The target is a DUF5085 family protein from Bacillales, possibly a single domain of it: MVIEYETIMHKNVVWHTYEIHYSQFEMALEDFNEKLVKANLTIAGPLFYALYNIPFDERMLIDIFIPVEQSYVPKESDLFFQSYFYMDQMLMTRVRSNFETETEHAYDELFQFAVNHGYKINSPIFHILRGDDEGQWVEIKVKVFVDDSEELGL

The starting binder is a nanobody (VHH): QVQLQESGGGLVQAGGSLRLSCAASGRTFFIIAMGWYRQAPGKERELVATIKYFGDTNYADSVRGRFTIARDNAKNTVYLQMNSLNPEDTAVYYCNARVLLLDTGELGTYWGQGTQVTVSS

Predicted complex (target, then binder):
């Protein structure tokens, strides 16, 4: 089920860019965690990542993000810092099982919803890792807009 | 803290099947990867199967084609379907998970207590 009018909003977000084969995703998370530990950062919100490409060759271009309590990063941290992260007007759906197959179905669901409502997608695909004591899921979000004033026939 | 609890072990005749389950519980976490390891008496613990975030699986050569790993993220549970069991599969089977703690951001490795599988000839 697609939900409209979703937002991503955080203060003090750190991030790092990875270009990886999808089978290396866990290693990218390990590297990111190592950078956070080295920088002595305290997290303040969920880990999320942005996928910038459709991985036809099984390679992903991603940014991994996490909000932190600190309003800075150490100079030598190998992390990028953004004091404010805000994205609104997002479509969202959830993947709760079979991440390997249901994630692609979720992308199709969001894209088809956008087409059916006359929306244009204007962001990478965001994935927010969620969990509680009963299970885990991923929130998948994309920013959209209605392009009725500058319609270029696209 | 995250706790892993295995179940489904027991005694089975050669050629038989068992299904192991491992349920994770605890406060707030996200499982990045899960796997099964086994340890026979007098041997080192060895990998049996793993399943990664995007569903990539890896199997020890000795179990490939006979064992299947699967997970249910909605229940924080991983399964190992073991078919065509032989006496060399006798071991304590341990569940393992690589886990992101959502309240601290720490990545950690957690192990279950193990469940005995005994295959009689």
């Amino acid at each position: 089920m697609v939900i409209e009018y979703e937002t991503i909003m955080h203060k003090n977000v750190v991030w790092h860019t990875y270009e990886i084969h999808y089978s290396q995703f866990e290693m990218a998370l390990e590297d990111f965690n190592e950078k956070l530990v080295k920088a002595n950062l305290t997290i303040a919100g969920p880990l999320f990542y942005a996928l910038y490409n459709i991985p036809f060759d099984e390679r992903m271009l991603i940014d991994i993000f996490i909000p932190v309590e600190q309003s800075y990063v150490p100079k030598e941290s190998d992390l990028f810092f953004q004091s404010y992260f805000y994205m609104d007007q997002m479509l969202m759906t959830r993947v709760r099982s079979n991440f390997e197959t249901e994630t692609e179905h979720a992308y199709d669901e969001l894209f088809q919803f956008a087409v059916n409502h006359g929306y244009k997608i204007n962001s990478p695909i965001f994935h927010i890792l969620r969990g509680d004591d009963e299970g885990q899921w991923v929130e998948i979000k994309v920013k959209v807009f209605v392009d009725d004033s500058e319609e270029l026939g696209l | 803290q995250v706790q892993l609890q295995e179940s489904g072990g027991g005694l089975v005749q050669a050629g038989g099947s068992l299904r192991l389950s491992c349920a994770a519980s605890g406060r707030t976490f996200f499982i990045i990867a899960m796997g099964w390891y086994r340890q026979a008496p007098g041997k080192e613990r060895e990998l049996v199967a793993t399943i990664k975030y995007f569903g990539d699986t890896n199997y020890a050569d000795s179990v490939r084609g006979r064992f299947t790993i699967a997970r249910d993220n909605a229940k924080n549970t991983v399964y190992l379907q073991m078919n065509s069991l032989n006496p060399e599969d006798t071991a304590v089977y341990y569940c393992n998970a690589r886990v992101l703690l959502l309240d601290t951001g720490e990545l950690g490795t957690y192990w279950g207590q193990g469940t005995q599988v005994t295959v009689s000839s």

The site spans a helical stretch of the target carrying Y22, F25, E26 and E30, a hydrophobic patch around F99 and L129, and a strand and loop running from R130 to V138. All three CDRs reach it, along with some framework residues.

Nothing here is measured: every structure and outcome comes from a prediction model. Numbering is sequential along each chain, with no antibody scheme applied, and every swap is in the nanobody.

## Variant 1: R27Y and L107P

R27 in CDR1 grazes the target's D132 and D133, while L107 in CDR3 rests on its E30 and N33. Predicted binding is greatly diminished by this pair, and the starting design stays the current lead. The model cannot place the variant with confidence. Proline may distort CDR3, but the tyrosine could also be responsible.

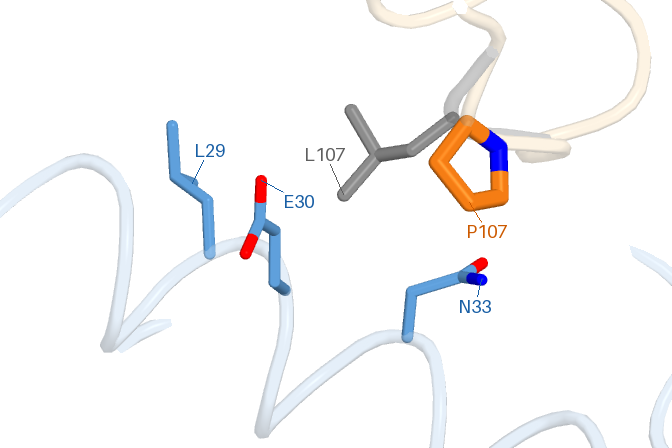
L107P beside the target's L29, E30 and N33, with the old side chain in gray, the new one in orange and target residues in blue. Only one of the repeated predictions is pictured each time, with dashes for its possible hydrogen bonds; some don't hold up in repeat predictions, and the text doesn't count them.

## Variant 2: G26S and G105L

Both glycines make only glancing contact: G26 in CDR1 with the target's D133, and G105 in CDR3 with its N33 and I43. The variant's modelled hold is firmer, so it becomes the current lead.

L105 nestles against the target's F32, N33, I43, L47 and I66, and its backbone hydrogen-bonds to N33. Filling this largely hydrophobic pocket is the likely benefit. S26 stays peripheral, though nearby F29 gains a backbone hydrogen bond with the target's G131.

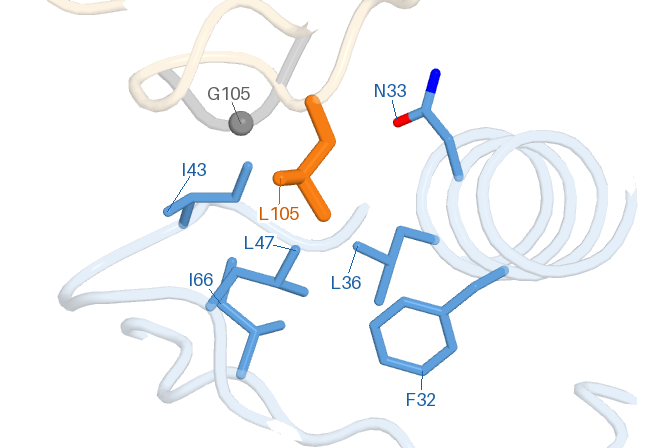
G105L among the target's F32, N33, L36, I43, L47 and I66.

## Variant 3: R27K

R27 skims the target's loop from G131 to D133. The computed verdict on lysine is inconsequential, and arginine stays. K27 brushes the same residues and keeps a positive charge near the aspartates, which probably explains the tolerance.

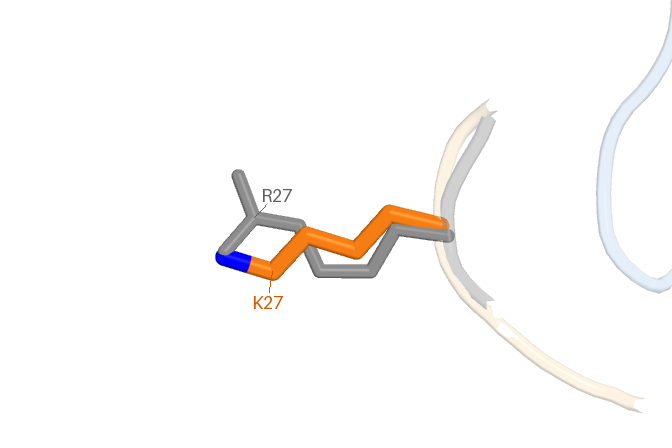
R27K, with no target residue close enough to be drawn.

## Variant 4: L105G

This swap removes the leucine lodged among the target's F32, I43, L47 and I66. Applied to the current lead, it is predicted to strongly disfavor binding, so L105 is retained. Glycine only grazes N33 and I43, and the binder's Y53 loses its contacts with the target's Y49 and V138. Because S26 is still present, this isolates the leucine's value, which most likely comes from burying nonpolar surface.

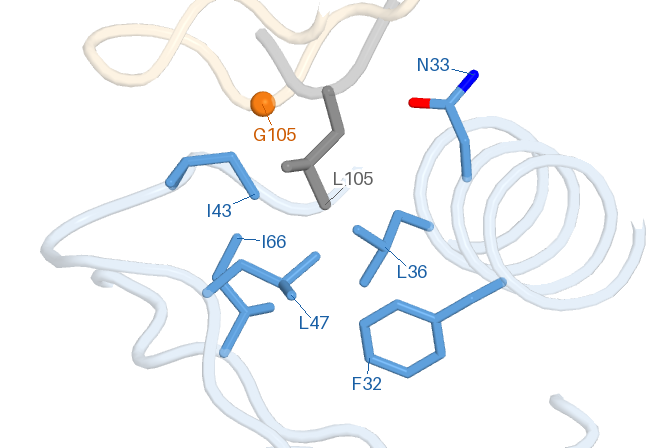
L105G at the target pocket lined by F32, N33, L36, I43, L47 and I66.

## Variant 5: R98N and L102F

In CDR3, R98 forms salt bridges with the target's E26 and E30, and L102 lies along its L129, R130 and G131. This variant is one to drop, with far worse predicted binding. N98 makes no lasting contact, while F102 still reaches L129 and R130. Losing the salt bridges is a plausible cause, though the phenylalanine may contribute.

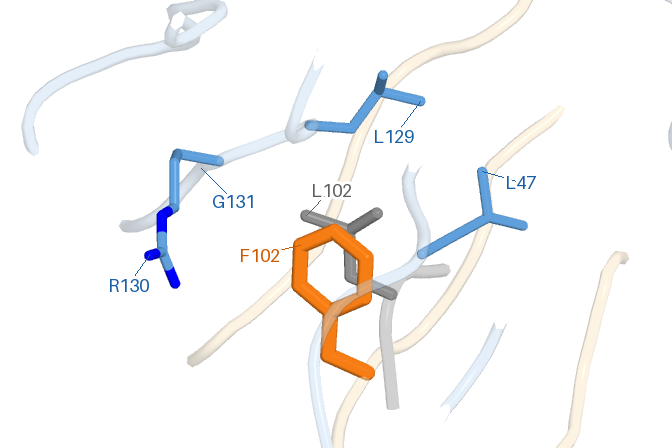
L102F near the target's L47, L129, R130 and G131.

## Variant 6: R27E and R98Y

Here two arginines are replaced: R27, at the edge of the target's D132 and D133, and R98, paired with its E26 and E30. Modelled binding is sharply diminished, and both arginines stay. Y98 touches E26 but cannot form a salt bridge, and E27 brings negative charge toward the aspartates. Either could be costly on so acidic a surface.

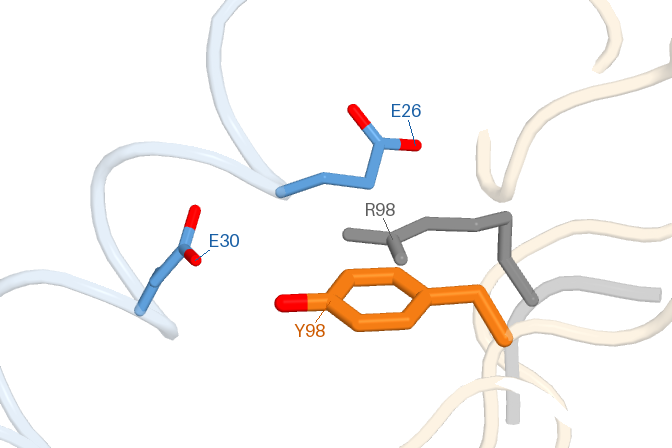
R98Y facing the target's E26 and E30.

## Variant 7: L105G and L107V

L105 fills the target's pocket around F32 and I66, and L107 leans on its E26 and E30. Judged against the current lead, the predicted hold is much looser, so neither swap is kept. No reliable pose emerges. L105G is already damaging by itself, so this says little about the valine.

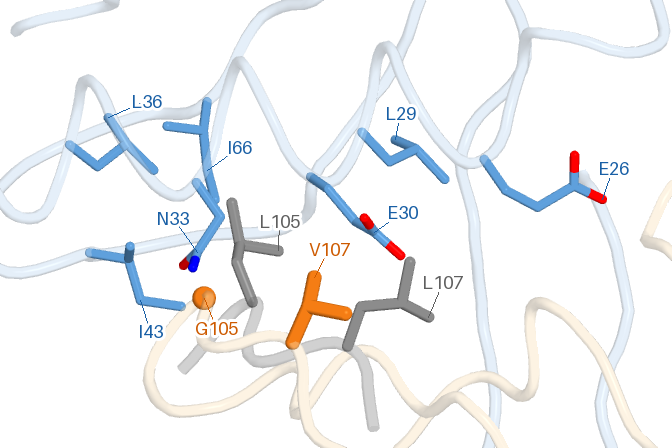
L105G and L107V, with target residues including E26, E30, N33, I43 and I66.

## Variant 8: S26G, L105G and E106R

S26 brushes the target's D132 and D133, L105 occupies the pocket, and neighboring E106 just reaches the target's N33. The computed verdict is detrimental, and the current lead stands. R106 finds the target's V37, but G105 vacates the pocket and F29 loses its hydrogen bond to the target's G131. The new contact apparently cannot cover these losses.

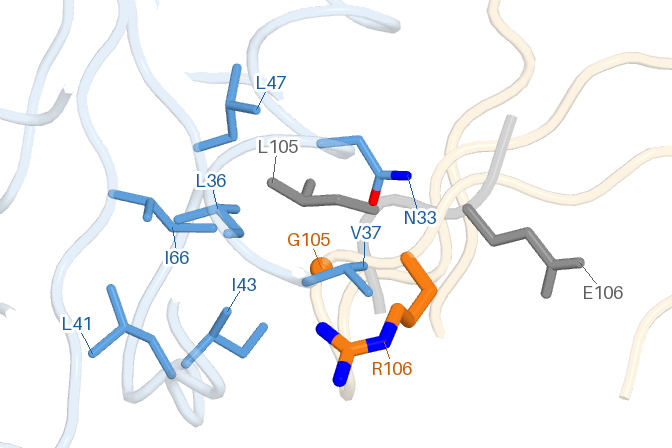
L105G and E106R, with target residues including N33, V37, I43, L47 and I66.

## Variant 9: S26D

S26 sits lightly against the target's D132 and D133. Aspartate here is expected to disfavor binding heavily, so serine stays. D26 still grazes D133, but F29 loses its contacts with the target's G131 and D132. Repulsion between the aspartates may push CDR1 away from this loop, which would explain how a peripheral residue matters so much.

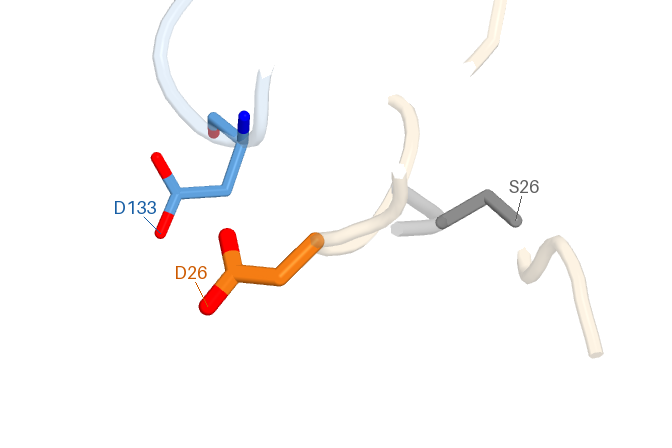
S26D next to the target's D133.

## Variant 10: R98D, L102I and L107A

These CDR3 swaps replace R98, paired with the target's E26 and E30, L102, against its L129 to G131, and L107, also on E26 and E30. Predicted binding is far worse, and the variant is dropped. The model settles on no trustworthy pose. An aspartate facing glutamates is a natural suspect, but the three effects cannot be separated.

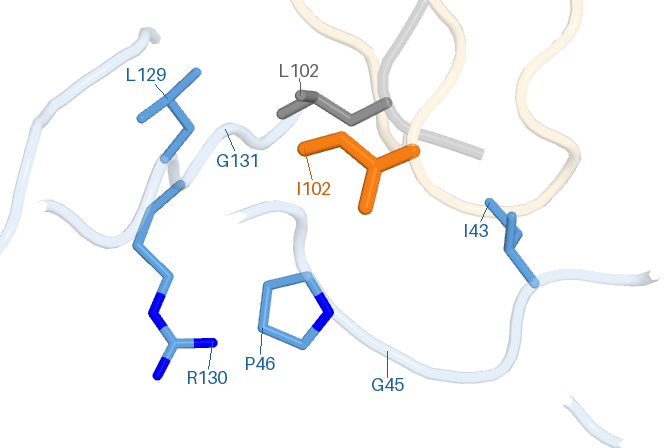
L102I, with target residues including I43, L129, R130 and G131.

## Variant 11: F54L

F54 in CDR2 contacts the target's Y22, F25, Y49 and M60. Predicted binding is enhanced by leucine, which joins the current lead. L54 keeps F25 and M60 but gives up the tyrosines, while the backbone of S26 gains a hydrogen bond to the target's D133. A smaller hydrophobic side chain may let the nanobody seat better, though the local contacts do not explain the gain.

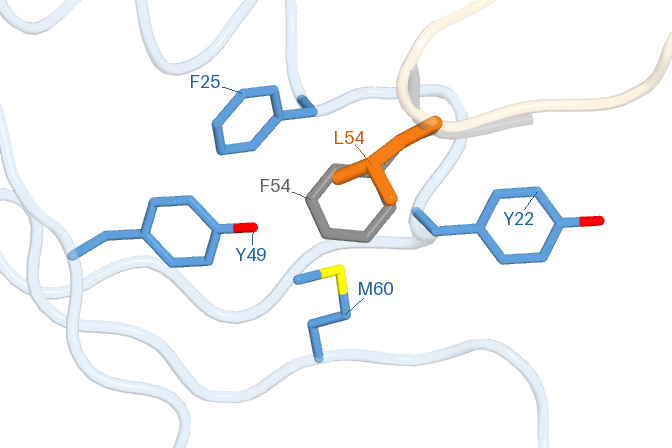
F54L among the target's Y22, F25, Y49 and M60.

## Variant 12: F29Y, F30I and T104V

In CDR1, F29 rests on the target's D132 and hydrogen-bonds through its backbone to G131 and Q136, while F30 covers F99, L129 and V138. T104 in CDR3 skims the target's N33 and I43. The modelled hold is far looser, so all three stay as they were. With no dependable pose, the cause is unclear, though disturbing two well-engaged phenylalanines could account for it.

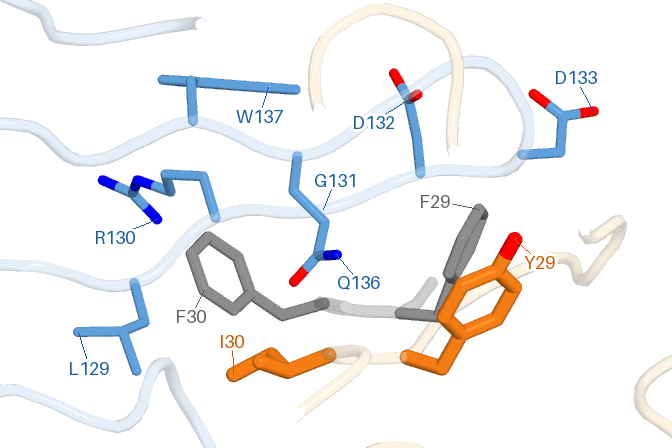
F30I and F29Y, with target residues including L129, G131, D132 and Q136.

## Variant 13: I32L, N58E and L107V

I32 in CDR1 touches the target's E26 and L29, N58 in CDR2 has no persistent contact, and L107 lies on the target's E26 and E30. The computed verdict is beneficial, and all three swaps enter the current lead.

L32 now also reaches the target's F25, V107 keeps only E30, and the binder's E58 stays clear of the target. Leucine branches farther from the backbone than isoleucine and may fit this helix better, but no swap can be credited individually.

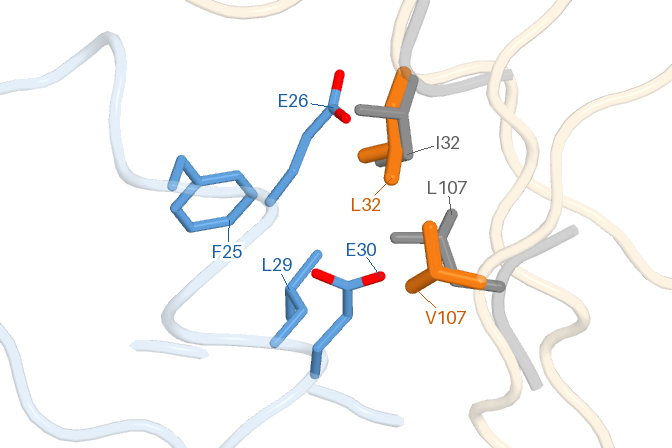
I32L and L107V against the target's F25, E26, L29 and E30.

## Variant 14: D56E and E106R

D56 in CDR2 hydrogen-bonds to the target's Y22, and E106 grazes its N33. Together the swaps disfavor binding in the model, and neither is adopted. E56 loses the hydrogen bond and approaches the target's own E58, a like charge, while R106 still only grazes N33. The longer acid may be the problem, although it is not tested alone.

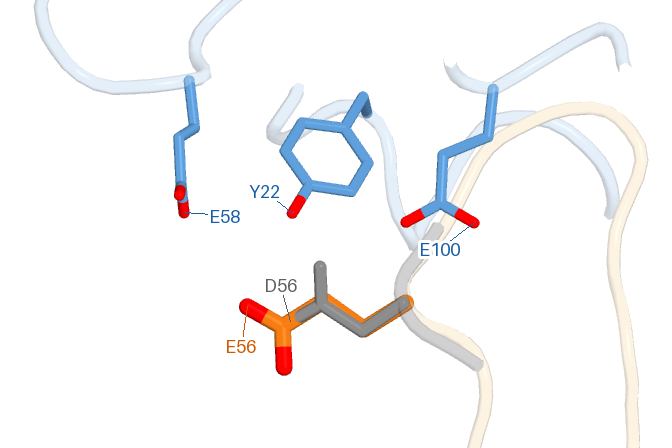
D56E near the target's Y22, E58 and E100.

## Variant 15: R27N and F29W

R27 borders the target's acidic loop, and F29 engages its G131, D132 and Q136. This variant is predicted to bind far worse and is set aside. W29 only skims G131 and Q136, losing the backbone hydrogen bonds, and F30 comes off the target's F99. Tryptophan may be too bulky here, though N27 also gives up a positive charge.

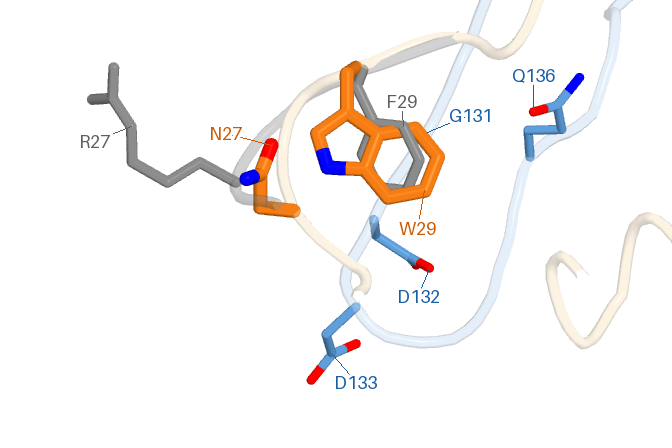
F29W and R27N along the target's G131, D132, D133 and Q136.

## What this target wants

The best design is variant 13, which carries G26S, I32L, F54L, N58E, G105L and L107V. It has a confidently modelled interface and is predicted to bind far better than the start.

Its sequence is: QVQLQESGGGLVQAGGSLRLSCAASSRTFFILAMGWYRQAPGKERELVATIKYLGDTEYADSVRGRFTIARDNAKNTVYLQMNSLNPEDTAVYYCNARVLLLDTLEVGTYWGQGTQVTVSS

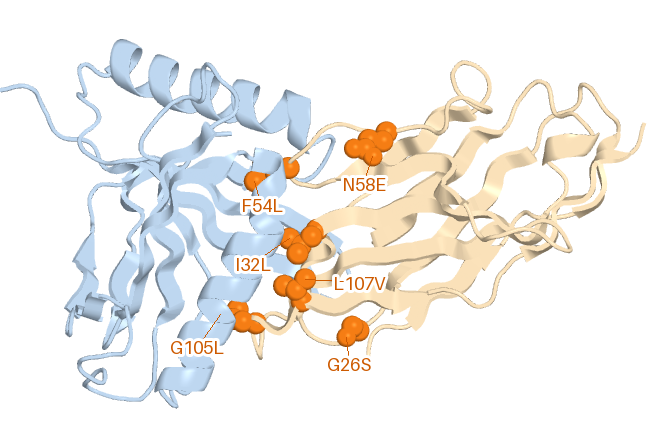
The final complex, with the target in pale blue, the binder in pale orange and side chains that differ from the start as orange spheres.

The predictions favor hydrophobic side chains in the right places. The clearest case is leucine at 105, in the target's pocket of F32, I43, L47 and I66. Leucine also beats phenylalanine at 54, against the target's F25 and M60. L32 lies on the target's F25 and L29, and the aromatic F30 and Y53 cover its F99, L129 and V138, though these three are not tested individually.

Polar contacts surround that core. The best design keeps R98 paired with the target's E26 and E30, and D56 hydrogen-bonded to its Y22. The backbones of F29 and I31, with framework residues N73 and N76, hydrogen-bond to the target's stretch from G131 to Q136. At 27, arginine and lysine serve about equally.

The predictions argue most directly against glycine at 105 and aspartate at 26, beside the target's acidic loop. They also caution against replacing R98, enlarging F29 or lengthening D56, although those swaps only ever appear in combination with others.